Designing a helical minibinder against UPF0235 protein ENN44_07370

The target was the UPF0235 protein ENN44_07370 from the archaeal family Methanomicrobiaceae. Its site lay across two helical segments and the loops beside them.

Target sequence: MAAIDDAITAEEGGFVLTLDVSAGSKKERFPAGFNEWRSAVQIQIKAPAIEGRANKAIVELIASETGLKKKDIMILSGATSTIKRVRIRGCTPEGMAAFLAGRL

The starting binder, 66 residues long: DESISLEELKAFRKFFVRFYFRMTEKLSKKGHKKALRAFAKFFEKVMRIIERMIRELRRREEEERQ

On the target, the site took in Glu65 to Gly67, the loop from Gly90 to Thr92, and the helix leading to Arg103. The binder faced it with helix 1 and helix 2. Each step made a substitution in the binder and was compared with the parent, the best design up to that point. Every structure here was modelled, and each effect on binding came from a computed assessment of the interface rather than from an experiment.

The first step was R48Y, in helix 2, where Arg48 rested against the target's Gly102. Predicted binding was reduced. The variant could not be placed on the target with confidence, so the cause was uncertain, but a rigid aromatic ring may have fitted less easily than a flexible arginine.

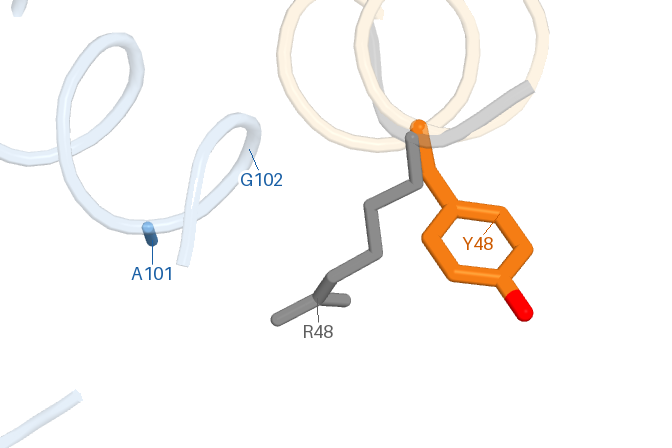
R48Y laid onto the parent's pose near target Ala101 and Gly102, with the old side chain in gray, the new one in orange and target residues in blue. Dashes in these pictures mark polar contacts in a single prediction; the text follows the consensus of the predictions, so the two can differ.

M47R changed the neighboring Met47, which lay against target Gly102 and Arg103. Predicted affinity fell, and no reliable pose emerged. The substitution probably put a positive charge beside that of Arg103, in a place better suited to a nonpolar side chain.

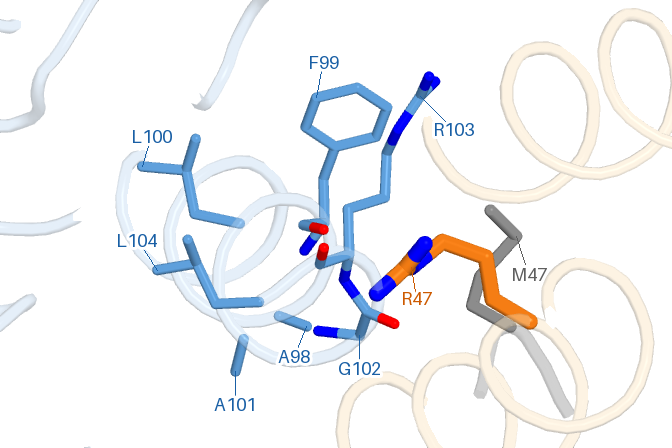
M47R laid onto the parent's pose, with target residues Ala98 through Leu104.

E51D shortened Glu51 of helix 2, which both packed against target Arg103 and formed a salt bridge with it. The variant scored below the parent in the prediction, and its placement was uncertain. Aspartate keeps the charge but is one methylene shorter, so reach may have mattered as well as charge.

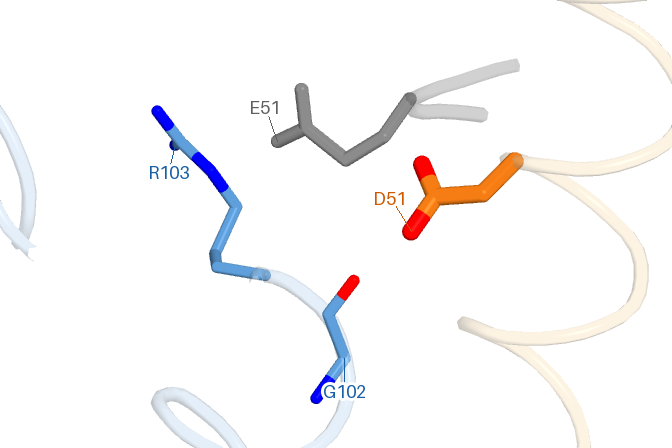
E51D beside target Gly102 and Arg103.

In helix 1, F21Y added a hydroxyl to Phe21, whose ring sat among target Thr66, Cys91, Gly95, Met96 and Phe99. This was predicted to weaken binding, and the model gave no dependable complex. A largely nonpolar pocket like this one may have offered the hydroxyl neither room nor a hydrogen-bonding partner.

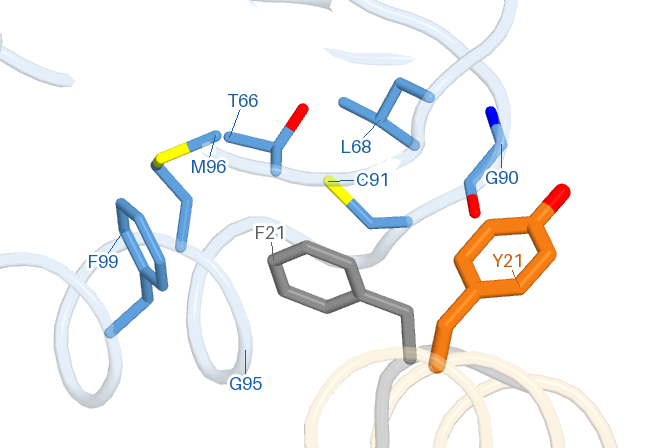
F21Y laid onto the parent's pose among target Thr66, Cys91, Gly95, Met96 and Phe99.

M47L returned to Met47 and its contacts with target Gly102 and Arg103. Predicted binding was greatly improved. Leu47 packed against Arg103, and elsewhere the binder's Tyr20 gained a hydrogen bond to the backbone of target Gly95. Leucine is nonpolar like methionine, but it is less flexible and sits well in helices, so it may have given a better-defined fit along the arginine's hydrocarbon stem without the repulsion expected from M47R. This variant became the parent.

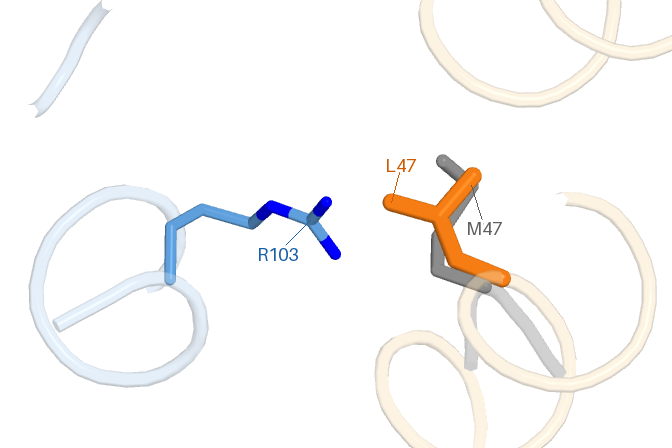
M47L next to target Arg103, with the old binder laid onto the new pose.

Next came E44D in helix 2. In the new parent, Glu44 touched target Gly102 and made a salt bridge with Arg103. Predicted binding was essentially unchanged. Asp44 kept the bridge but not the Gly102 contact, and the binder's Arg13 gained a hydrogen bond to the backbone of target Glu65. Side-chain length seemed to matter less here than at position 51. The parent stayed as it was.

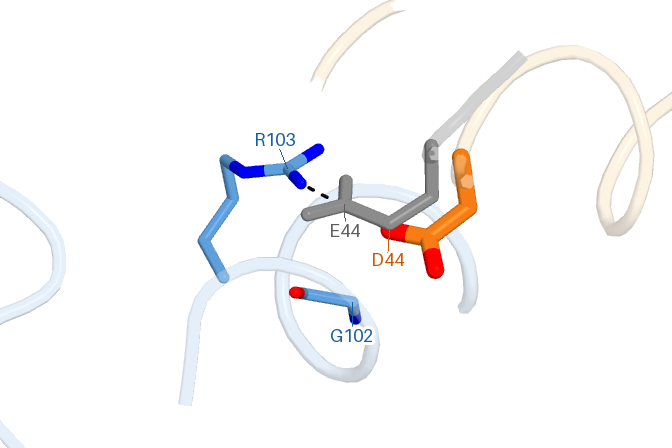
E44D with target Gly102 and Arg103.

V17A trimmed Val17, a helix 1 residue nestled against target Thr66 and Phe99. Predicted affinity fell sharply, and the variant had no trustworthy pose. Removing valine's two methyl groups probably left a gap in the nonpolar packing next to the binder's Phe21.

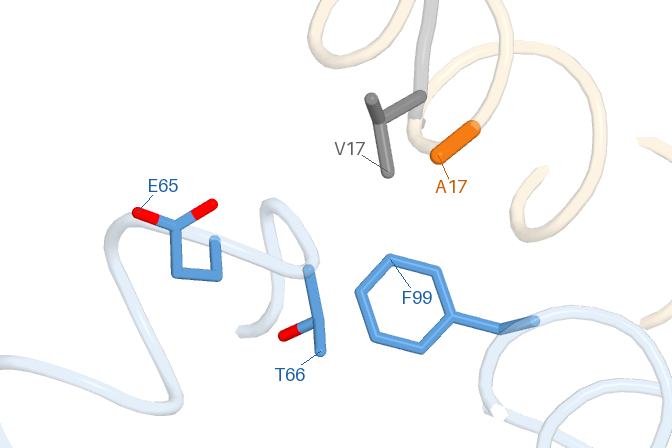
V17A near target Glu65, Thr66 and Phe99.

R13Y replaced Arg13 of helix 1, which formed a salt bridge with target Glu65 but also lay near the like charge of Arg103. In the prediction it scored far below the parent, with no convincing placement. Tyrosine would have removed the repulsion, yet it could not keep the salt bridge, and its ring may have fitted poorly at this charged edge of the site.

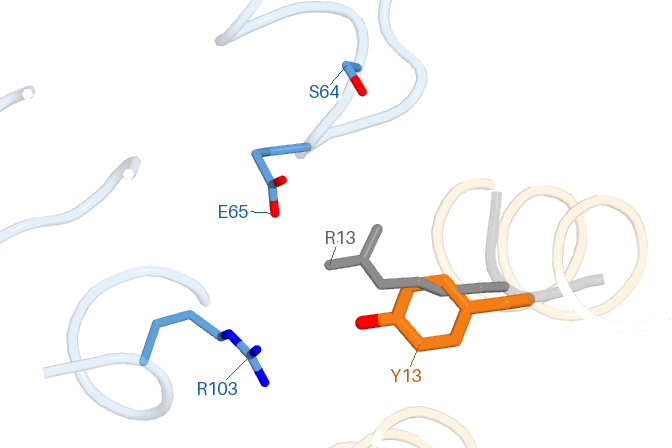
R13Y laid onto the parent's pose near target Ser64, Glu65 and Arg103.

Further along helix 1, R18N changed Arg18, which lay against target Gly67 and hydrogen-bonded to its backbone. The substitution was predicted to weaken binding greatly. Asn18 only grazed Thr66 and Gly67. Asparagine can donate a hydrogen bond, but it was probably too short to deliver one to this loop, and it also favors helices less than arginine does.

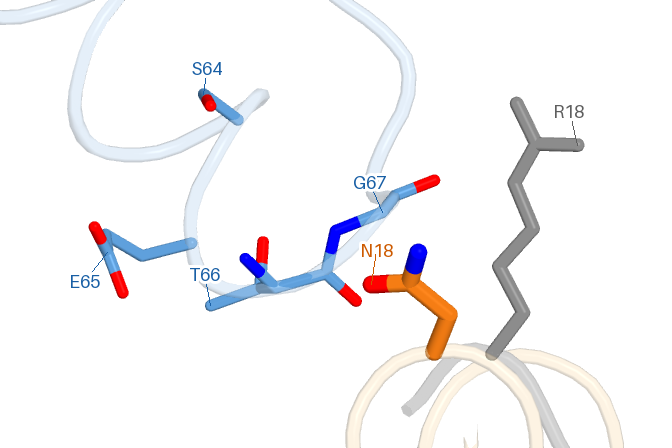
R18N facing target residues Ser64 through Gly67.

F43L exchanged Phe43 of helix 2, which packed against target Phe99, for a smaller nonpolar residue. Predicted binding was much reduced, and the model could not settle on a complex. Being hydrophobic was apparently not enough, since the broad aromatic ring probably covered surface that leucine could not.

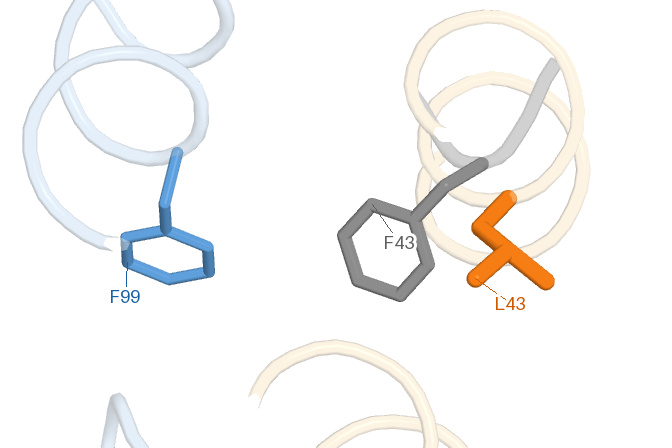
F43L laid onto the parent's pose beside target Phe99.

Y20S removed the ring of Tyr20 in helix 1, which packed against target Gly95 and Phe99 and hydrogen-bonded to the backbone of both. Predicted affinity rose by a large margin. Ser20 itself had no lasting contact with the target, but other binder residues gained some: Thr24 hydrogen-bonded to target Thr92, Leu36 packed against Glu94, and Phe43 reached Gly95. The tyrosine may have acted as a spacer, so that removing it let both binder helices settle against the target. A residue with good-looking contacts can still obstruct a better arrangement. The design carrying M47L+Y20S became the parent.

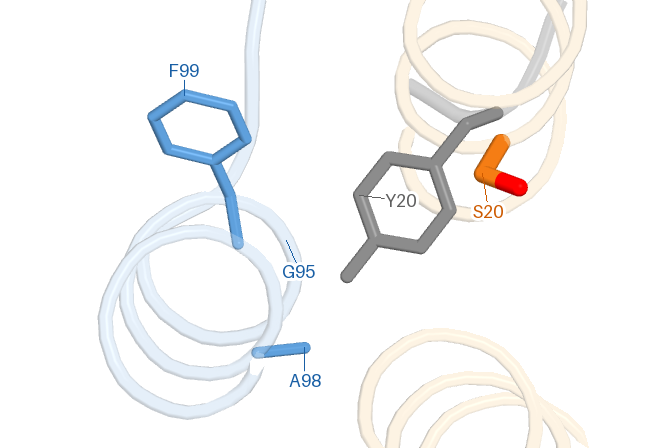
Y20S with target Gly95, Ala98 and Phe99.

E25L altered Glu25 of helix 1, which only brushed the target loop of Gly90, Cys91 and Thr92. Predicted binding was strongly reduced, and no reliable pose was found. Such faint contacts did not explain so large a loss, though a nonpolar side chain may have been a poor match for this edge of the interface.

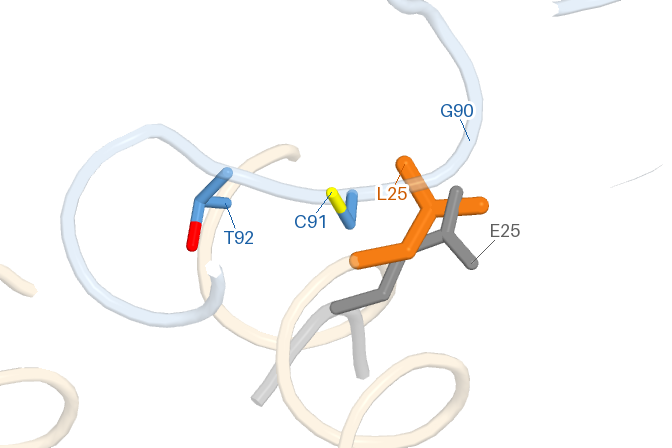
E25L beside target Gly90, Cys91 and Thr92.

E44V revisited Glu44, which in this parent lay against target Ala98 and Ala101 and no longer bridged to Arg103. Predicted affinity stayed about level. Val44 touched the same alanines, while the binder's Phe21 lost its contact with target Met96. Together with E44D, this suggested a tolerant position, where a charge was dispensable in this pose. The substitution was not carried forward.

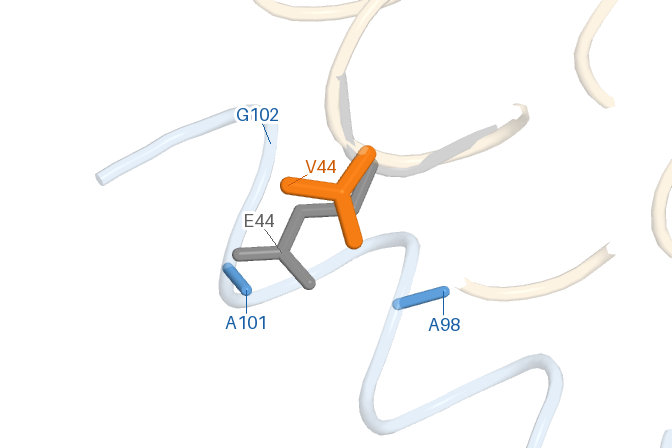
E44V near target Ala98, Ala101 and Gly102.

R52A shortened Arg52, a helix 2 residue with no persistent contact with the target. The variant's predicted binding matched the parent's closely. Ala52 made no lasting contact either, and alanine suits a helix, so there was probably little to gain or lose. The parent was retained.

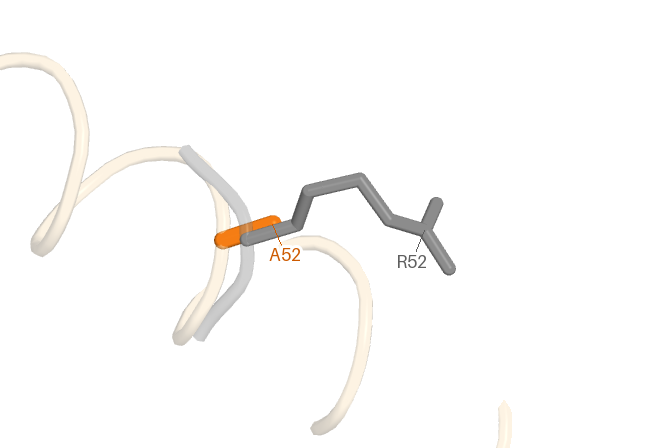
R52A, with no target residue close enough to be drawn.

T24H enlarged Thr24 of helix 1, which hydrogen-bonded to target Thr92 and packed against Gly95. A steep fall in affinity was predicted, and the variant's pose was unreliable. Histidine can also form hydrogen bonds, but its ring was probably too bulky for a place so close to the target's backbone.

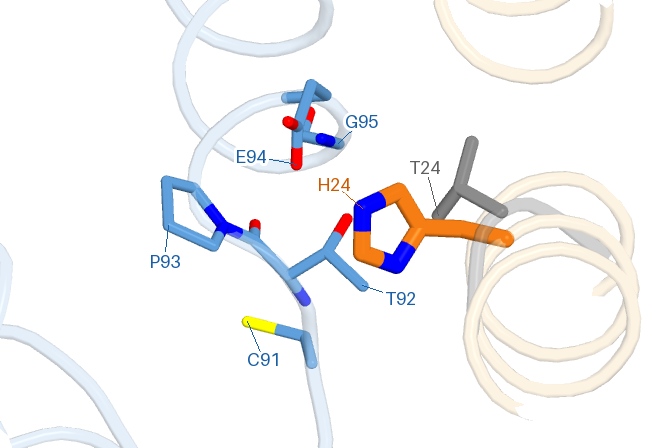
T24H laid onto the parent's pose, with target residues Cys91 through Gly95.

E25S put a small polar residue in place of Glu25, with its light touch on target Gly90, Cys91 and Thr92. It scored far below the parent in the prediction and could not be docked with confidence. Because both serine and leucine fared badly, hydrophobicity alone could not account for the losses. Glutamate's charge may have mattered, but the contacts did not show how.

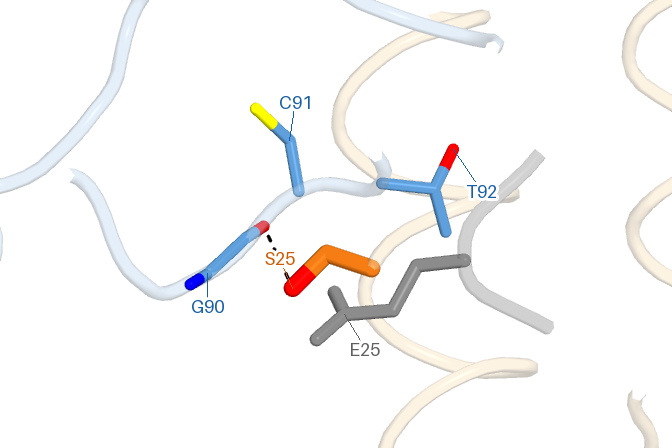
E25S next to the target loop of Gly90, Cys91 and Thr92.

R22G removed the side chain of Arg22, a helix 1 residue that did not consistently touch the target. Predicted binding was about the same, and Gly22 likewise stayed clear of the target. The side chain apparently contributed little to the interface, although glycine generally destabilizes helices. The parent was kept.

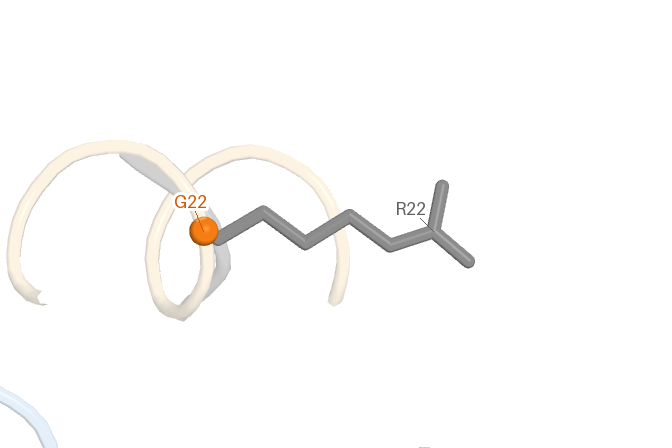
R22G, with no target residue near enough to appear.

R13D reversed the charge of Arg13, which in this parent lay near the like charge of target Arg103 and no longer bridged to Glu65. Predicted affinity fell substantially. Asp13 did form a salt bridge with Arg103, but the binder's Leu47 and Glu51 lost their packing against that residue, and Glu51 lost its salt bridge too. The aspartate seemed to draw Arg103 away from better partners. Both replacements for Arg13 removed a long, positive side chain, and both cost more in the predictions than any relief from repulsion repaid.

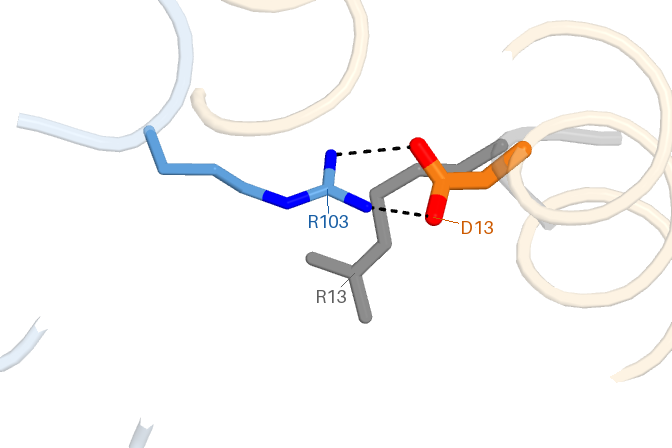
R13D with target Arg103.

The best design overall carried M47L+Y20S. It was predicted to bind far better than the starting binder, and its interface was modelled with confidence.

Final sequence: DESISLEELKAFRKFFVRFSFRMTEKLSKKGHKKALRAFAKFFEKVLRIIERMIRELRRREEEERQ

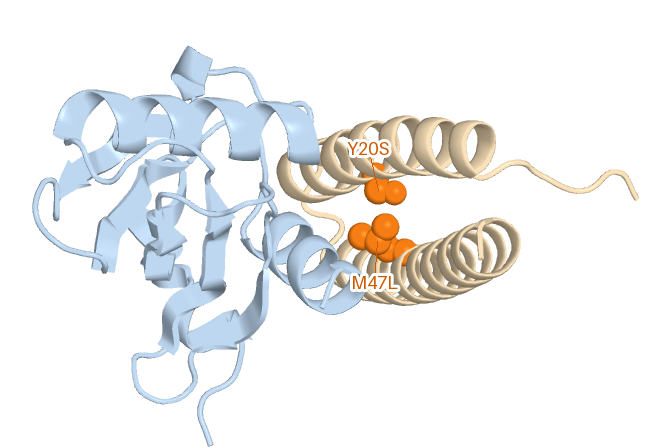
The final complex, with the target in pale blue, the binder in pale orange and the side chains that differ from the start as orange spheres.

The predictions favored a close-fitting nonpolar center around the target's Thr66, Gly95 and Phe99. On the binder, that meant valine rather than alanine at position 17, phenylalanine without a hydroxyl at 21, and an aromatic ring rather than leucine at 43. They favored a small residue at position 20 and a compact hydrogen-bonding threonine at 24, facing target Thr92, with bulky rings avoided at both. Leu36 added packing against target Glu94, though it was never varied.

Around target Arg103, the predictions favored leucine at binder position 47 and a full-length glutamate at 51, with arginine rather than tyrosine at 48 over target Gly102. A positive charge at 47 and a competing acid at 13 were both disfavored. Arg13, Arg18 and Glu25 were best left alone, even though the final contacts did little to reveal their value. Positions 22, 44 and 52 tolerated the substitutions tried, without a predicted gain. Above all, the modelled target favored side chains that let the helices sit close and kept its Arg103 engaged with the binder's Leu47 and Glu51.